Biochemist: This site on an actinomycete MarR-family DNA-binding transcriptional regulator mixes acidic side chains with alanines and leucine. How does a binder cover the nonpolar parts while satisfying carboxylates that prefer water?

The target is: MTVNNSDNSPEPVAGPANDLGVLISTLYRAFERELWQALAERGFADLGARHGSVLAHLRPEGVRAVELSRASGQHKQIVGTIVDELEALGYVERRPDPGDRRAKLVVPTERGIAQRAAAAEVITAYERRQTELLGPERFAQFRAALRELTDAARSAD

The starting 94-residue minibinder is: SEELKEFAKHFAKLVKAVRKKKFELLEELKKELKKIEEVASEAVKDVIKKLQSVIEELISASESGGELSTEEGRQKYRNKIKALYKEYLEKLNQ

Predicted complex (target, then binder):
């Protein structure tokens, strides 16, 4: 649709619509691109966004696949595929759960732990850039609002 | 890089196929790897050819019904494949 010449209001930042869903997806894709590019430069180029949903929920003592599915919001079969990839790539291993030997824990390896540390540094640097862009007060308000909305979304599940 | 991500995805499928005894997938994985080689950087082509040879060994072993019937035999091949992945990463980072 051609735009008439009667309005010189600022154009949408990234696309034709500025609804909330477009803004969220645009910001998230930008964050994802920067994160995985920076991790690739730090020696983790075999990882991408699909692995992040599992990696973000790992604990040093291990997590069951069903818990990863619940935390990530992804079906168990998809999580299982991602865990298989991470195991093959050397980021996790499966160990018997000491509390229930019939169950397996997904446990980060030394490489998995190093990746998590690198991700934390990259994310910290990203947040500092957002803070510089918005100013510390506005960014803190944005982060607090985002946390409240995400907490509400998790409770409704 | 997209090249590394494509190879890593193939590698993970192959390790899973051996671990889960899904040997019917090996012919498809062989074809996928040939396509990966065709567009691969020269630095890693030798490693990819070594992996092709391992897939051929796996196909042959799966048809004989011997070595791959034991966990020890499957672990041997998984170790070979993982060593080649490490070599691939080293060559790609040079």
């Amino acid at each position: 649709m051609t735009v008439n010449n009667s309005d010189n209001s600022p154009e949408p930042v990234a696309g034709p619509a500025n609804d909330l869903g477009v803004l969220i997806s645009t910001l998230y894709r930008a964050f994802e691109r920067e994160l995985w590019q920076a991790l690739a430069e730090r020696g983790f180029a075999d990882l991408g966004a699909r692995h992040g949903s599992v990696l973000a929920h790992l604990r040093p003592e291990g997590v069951r696949a069903v818990e990863l599915s619940r935390a990530s919001g992804q079906h168990k079969q998809i999580v299982g595929t991602i865990v298989d990839e991470l195991e093959a790539l050397g980021y996790v291993e499966r160990r018997p759960d000491p509390g229930d030997r019939r169950a397996k824990l997904v446990v980060p390896t030394e490489r998995g732990i190093a990746q998590r540390a690198a991700a934390a540094e990259v994310i910290t640097a990203y947040e500092r850039r957002q803070t510089e862009l918005l100013g510390p007060e506005r960014f803190a308000q944005f982060r607090a609002a985002l946390r409240e909305l995400t907490d509400a979304a998790r409770s409704a599940d | 890089s997209e090249e590394l991500k494509e190879f890593a995805k193939h590698f993970a499928k192959l390790v899973k196929a051996v671990r889960k005894k899904k040997f019917e997938l090996l012919e498809e994985l062989k074809k996928e790897l040939k396509k990966i080689e065709e567009v691969a950087s020269e630095a890693v082509k030798d490693v990819i050819k070594k992996l092709q040879s391992v897939i051929e060994e796996l196909i042959s072993a799966s048809e004989s019904g011997g070595e791959l019937s034991t966990e020890e035999g499957r672990q041997k091949y998984r170790n070979k494949i993982k060593a080649l992945y490490k070599e691939y990463l080293e060559k790609l980072n040079q």

Structural biologist: The structures and binding changes here are all computed predictions, not measurements. The binder's first helix runs from target Ala45 and Asp46, in a loop, to the target helix bearing Asp84 through Leu89. Its fourth helix adds Tyr85. Each round is compared with the best design so far, the template.

Biochemist: I can only afford improvements. Does binder Val15 to Trp qualify?

Structural biologist: It doesn't; predicted binding goes down. Val15, in the first helix, rests against target Ala88. Tryptophan is probably too bulky there, and the variant has no reliable placement.

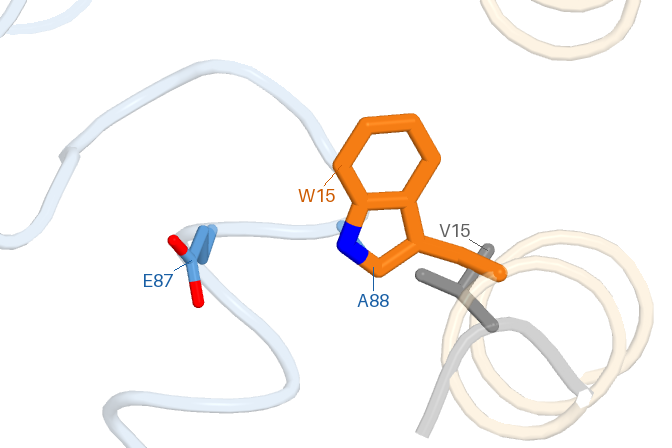
Val15 to Trp near target Glu87 and Ala88, with the old side chain gray, the new orange and target residues blue. Only one of the repeated predictions is pictured each time, with dashes for its possible hydrogen bonds; the text follows the consensus of the predictions, so the two can differ.

Biochemist: Is Lys20 to Tyr harmful or helpful?

Structural biologist: Very helpful, as modelled. The first-helix lysine has no lasting target contact, whereas tyrosine lies against target Asp84 and hydrogen-bonds to it. Binder Leu89 also meets target Arg111. These gains apparently outweigh losing contacts from binder Phe11, Ala12 and Lys16 to target Leu89, Glu85 and Asp84, respectively. This becomes the template.

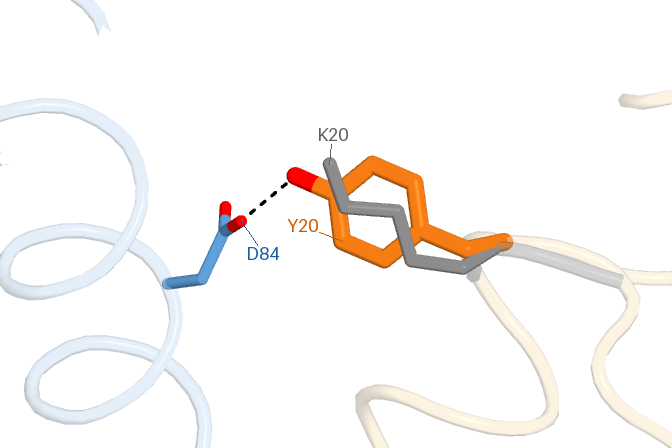
Lys20 to Tyr beside target Asp84.

Biochemist: Consider Tyr85 to Gln. Does it raise, lower or preserve binding?

Structural biologist: It lowers predicted binding sharply. Tyr85 hydrogen-bonds to target Asp46 and leans on target Leu89. Glutamine leaves the docking uncertain, perhaps because it lacks the ring's reach and nonpolar surface.

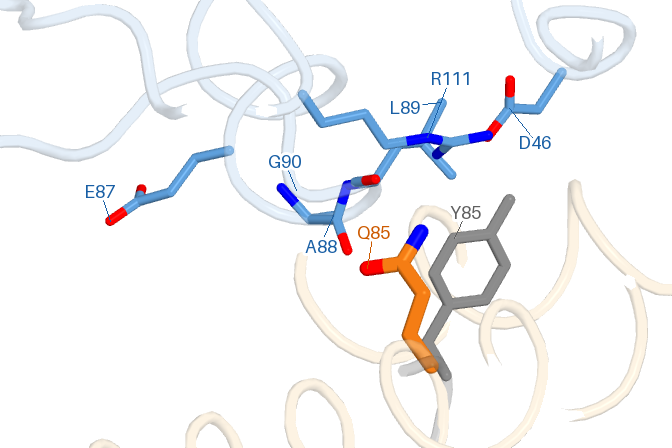
Tyr85 to Gln, with target Asp46 and Leu89.

Biochemist: Is binding better with Lys82 to His plus Tyr85 to Gly?

Structural biologist: No, it's predicted to be much worse, with no dependable complex. In the template, fourth-helix Lys82 touches target Ala88. Losing the tyrosine ring could suffice, given the previous round, but the changes aren't separated.

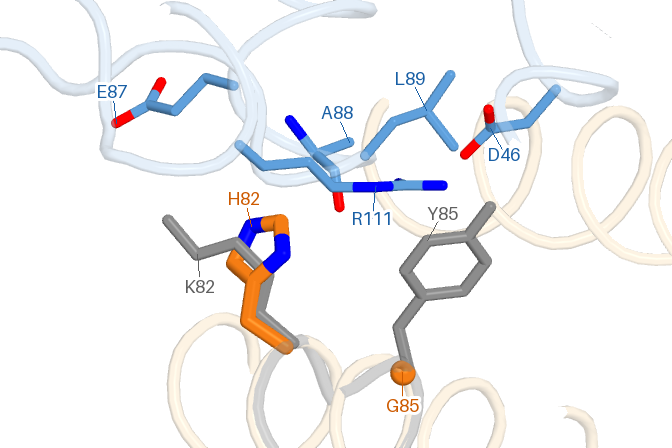
Lys82 to His and Tyr85 to Gly, with target Asp46, Ala88 and Leu89.

Biochemist: Good or bad for binding: Ser1 to Phe?

Structural biologist: Very bad, by prediction. This terminal serine only grazes target Ala40 and Ala45. Such light contacts don't explain why the variant lacks a convincing placement.

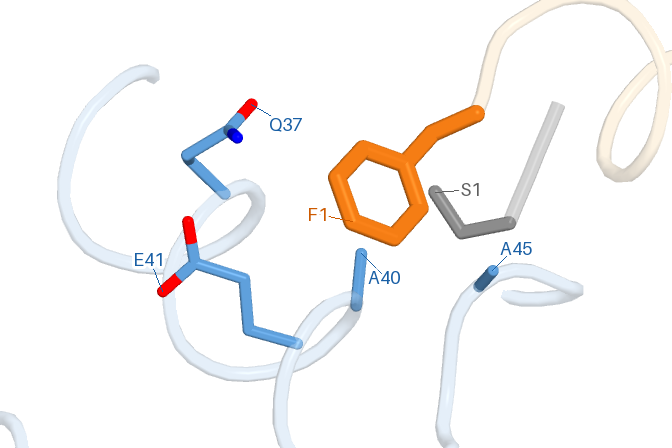
Ser1 to Phe near target Ala40 and Ala45.

Biochemist: Is Arg19 to Glu predicted to strengthen or weaken binding?

Structural biologist: Predicted to weaken it greatly. First-helix Arg19 forms salt bridges with target Asp84 and Glu87, despite the target's positive Arg94 nearby. Glutamate would presumably repel both acids, and no clear binding mode emerges.

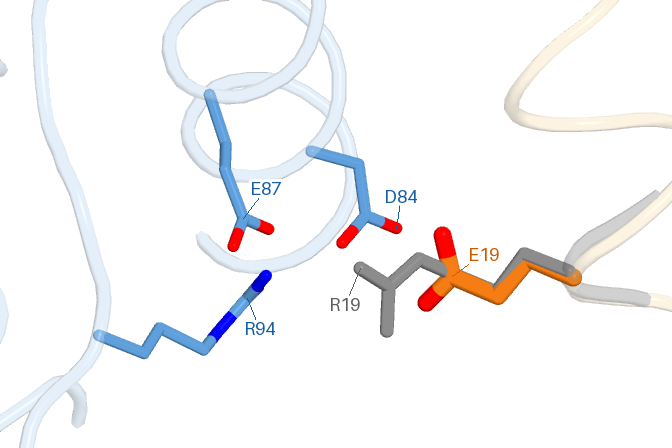
Arg19 to Glu, with target Asp84, Glu87 and Arg94.

Biochemist: Does Ala12 to Gly earn a place in my budget?

Structural biologist: It doesn't; expected binding falls steeply, and the docking is unresolved. Ala12 only brushes target Ala88, so contacts explain little. Glycine's flexibility may destabilize the first helix.

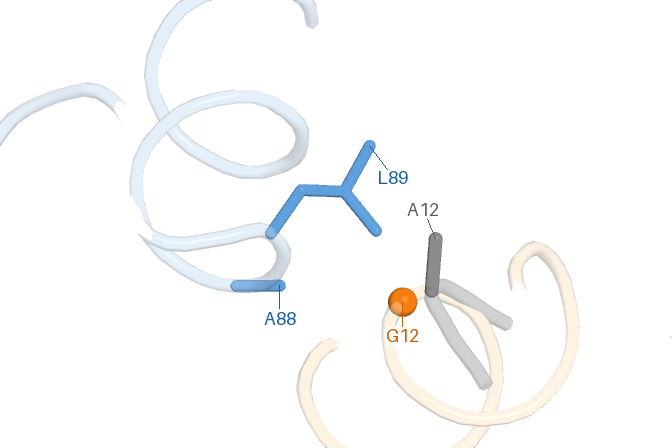
Ala12 to Gly near target Ala88 and Leu89.

Biochemist: Does Arg19 to Asn harm or help the complex?

Structural biologist: The predicted harm is large, with no trustworthy placement. Short, neutral asparagine cannot replace the salt bridges to target Asp84 and Glu87. That suggests avoiding repulsion isn't enough: the position needs positive charge, reach or both.

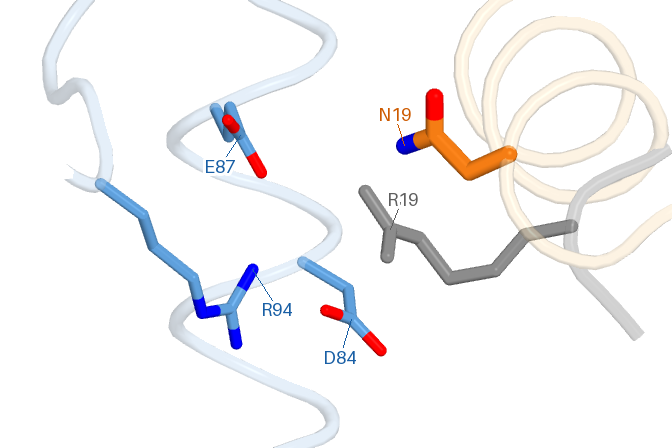
Arg19 to Asn, with target Asp84, Glu87 and Arg94.

Biochemist: Take Ser1 to Leu with Lys5 to Leu. Does binding rise, fall or hold?

Structural biologist: Computed binding falls a long way, and the arrangement becomes uncertain. Ser1 and first-helix Lys5 both just skim target Ala45. This end of the binder may prefer polar residues, but neither change is isolated.

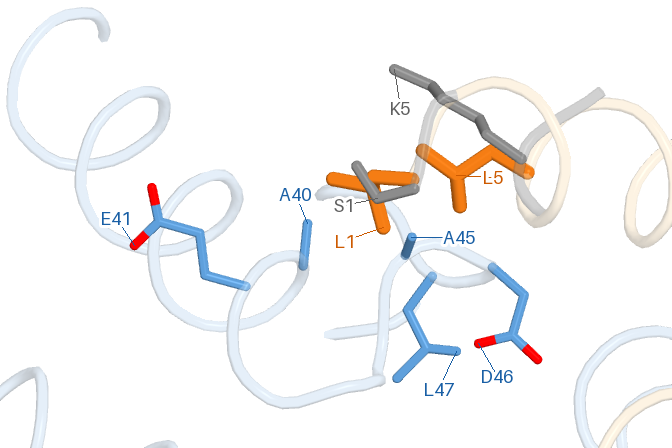
Ser1 to Leu and Lys5 to Leu near target Ala40, Ala45 and Asp46.

Biochemist: Does the binder do better with Val15 to Met?

Structural biologist: No, modelled binding is worse. Both side chains contact target Ala88, so no lost partner explains it. Together with the tryptophan result, it suggests compact valine fits better than larger residues.

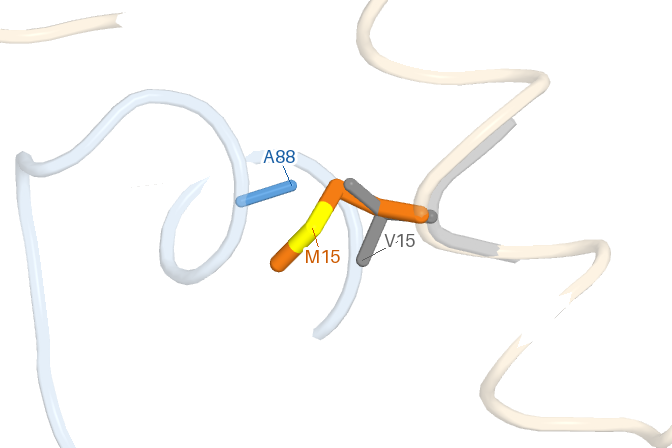
Val15 to Met beside target Ala88.

Biochemist: Good or bad: Ala12 to Ile together with Lys16 to Gly?

Structural biologist: Good, by prediction. Isoleucine reaches target Glu85 and Leu89, plausibly burying more nonpolar surface than alanine. Glycine, a helical turn along, gives up Lys16's salt bridge to target Glu85. Binder Lys5, Arg19 and Tyr85 gain packing against target Ala45, Asp84 and Asp46, respectively, while Tyr20 loses its packing but keeps its hydrogen bond. Both changes enter the template, and neither can claim sole credit.

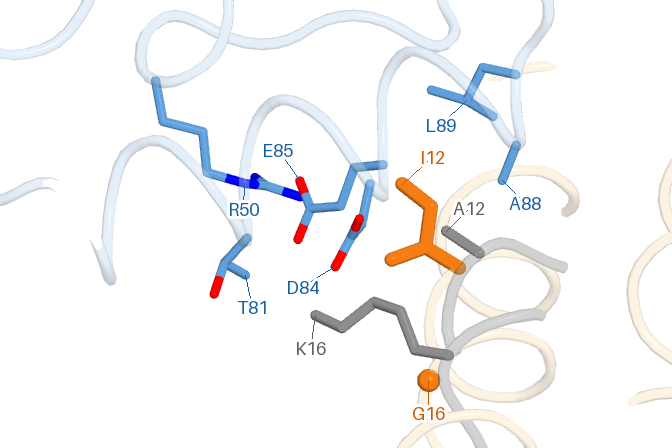
Ala12 to Ile and Lys16 to Gly, with target Asp84, Glu85 and Leu89.

Biochemist: Should Ala43 to Gly strengthen or weaken binding?

Structural biologist: It's predicted to weaken it considerably. Neither residue at this third-helix position holds a target contact, yet the binder shifts, parting its Lys5 from target Ala45 and its Leu89 from target Arg111. Glycine may loosen the fold supporting the interface.

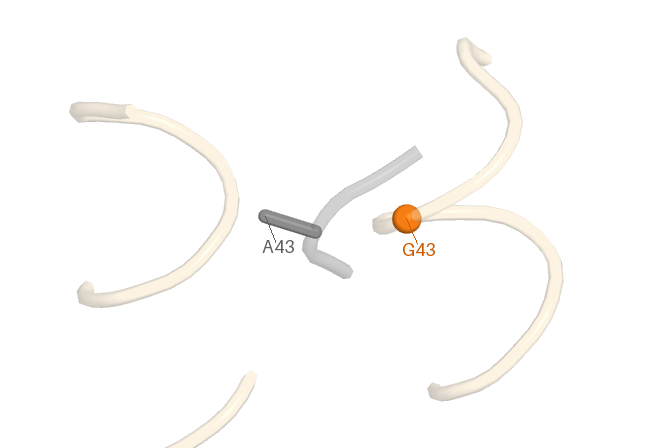
Ala43 to Gly, with no target residue close enough to draw.

Biochemist: Is Leu4 to Ile plus Ile12 to Tyr worth paying for?

Structural biologist: It isn't; predicted binding drops heavily, without a credible complex. First-helix Leu4 nestles against target Ala45 and Asp46, and Ile12 against target Glu85 and Leu89. Altered branching or the larger ring could spoil the fit.

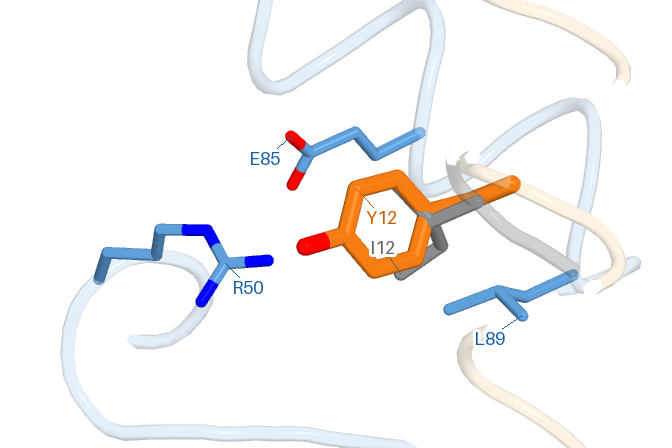
Ile12 to Tyr, with target Arg50, Glu85 and Leu89.

Biochemist: Harmful or helpful: Tyr20 to Glu with Tyr85 to His?

Structural biologist: Very harmful in the prediction, which leaves the placement unsettled. The tyrosines hydrogen-bond to target Asp84 and Asp46, respectively. Glutamate might repel the former and histidine fall short of the latter, though their shares are unknown.

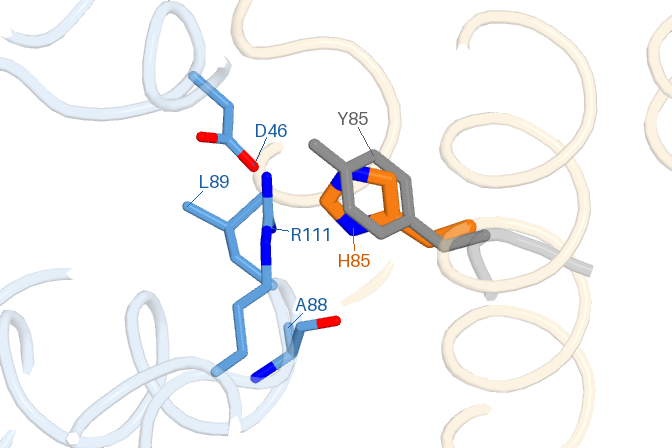
Tyr85 to His, with target Asp46 and Leu89.

Biochemist: Consider Phe11 to Tyr. Is binding raised, lowered or preserved?

Structural biologist: Greatly lowered, as computed. First-helix Phe11 sits against target Ala88, and the variant has no reliable docking. The added hydroxyl may be buried without a hydrogen-bond partner.

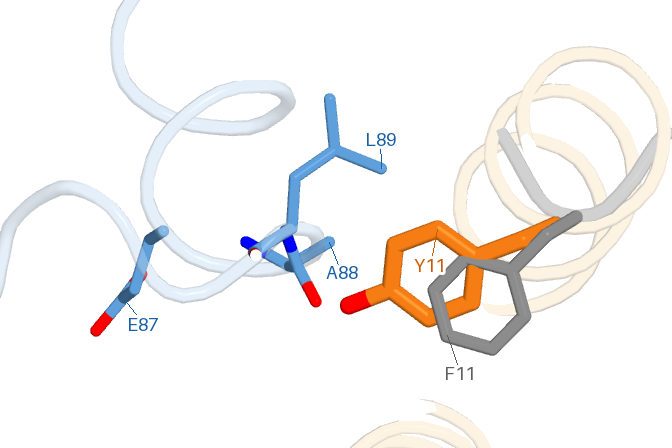
Phe11 to Tyr near target Glu87, Ala88 and Leu89.

Biochemist: Is binding better with Leu4 to Ser and Phe11 to Val?

Structural biologist: No, it's expected to be worse. Serine loses leucine's hold on target Ala45 and Asp46, and valine only grazes target Ala88. Binder Tyr20 regains packing against target Asp84, but binder Lys5 and Leu89 lose theirs against target Ala45 and Arg111. This pair alone can't assign blame.

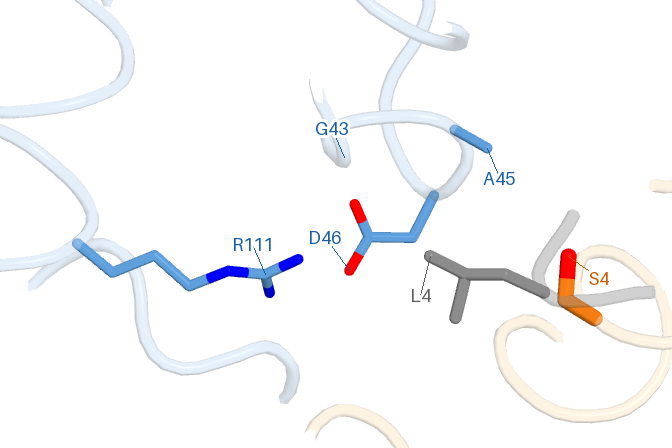
Leu4 to Ser near target Ala45 and Asp46.

Biochemist: Good or bad for binding: Phe11 to Val alone?

Structural biologist: Good, by prediction, and it joins the template. Contacts don't explain the gain: valine touches target Ala88 less than phenylalanine does, and binder Lys5 and Leu89 again lose their packing. Perhaps a smaller nonpolar residue lets the helix seat better. This points to Leu4 to Ser as the previous round's liability.

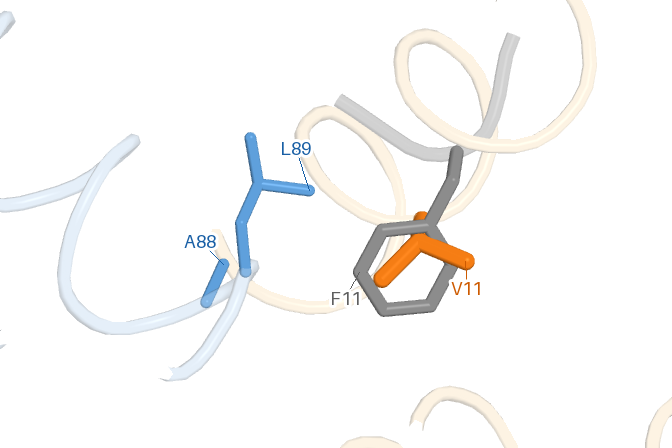
Phe11 to Val near target Ala88 and Leu89.

Biochemist: Which design ranks best overall?

Structural biologist: The one carrying Phe11 to Val, Ala12 to Ile, Lys16 to Gly and Lys20 to Tyr. Its predicted binding is far better than the start's, and its interface is modelled with confidence.

Its sequence is: SEELKEFAKHVIKLVGAVRYKKFELLEELKKELKKIEEVASEAVKDVIKKLQSVIEELISASESGGELSTEEGRQKYRNKIKALYKEYLEKLNQ

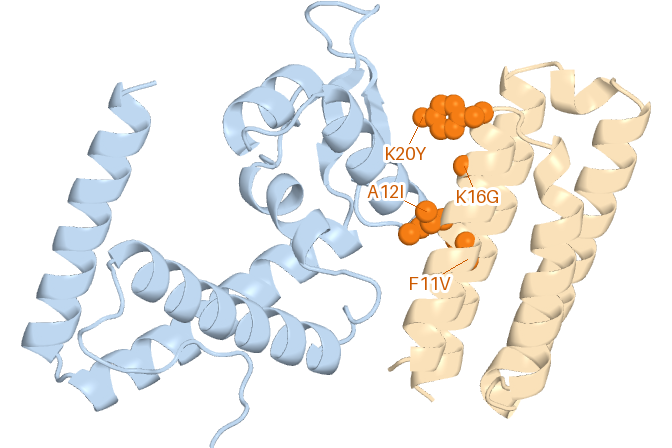
The final complex, target pale blue and binder pale orange, with side chains that differ from the start as orange spheres.

Biochemist: So what does this target want from a binder?

Structural biologist: The predictions favor side chains that pair with its acids while also covering surface. Binder Arg19 bridges target Asp84 and Glu87. Binder Tyr20 and Tyr85 offer hydroxyls and rings to target Asp84 and Asp46, respectively, with Tyr85 also covering target Leu89. Binder Lys82 pairs with target Glu87 and lies across target Ala88.

They also favor closely fitted aliphatic residues: binder Leu4 and Ala8 at the target loop, Ile12 against target Glu85 and Leu89, and Val15 on target Ala88, with valine preferred over either ring tried at binder position 11.

On the binder, they argue against enlarging Val15, shrinking Leu4 to serine, removing Arg19's positive charge, replacing Tyr85 or making the amino terminus greasy. Glycine in place of helical Ala12 or Ala43 also fares badly, although it is accommodated at position 16 alongside Ile12.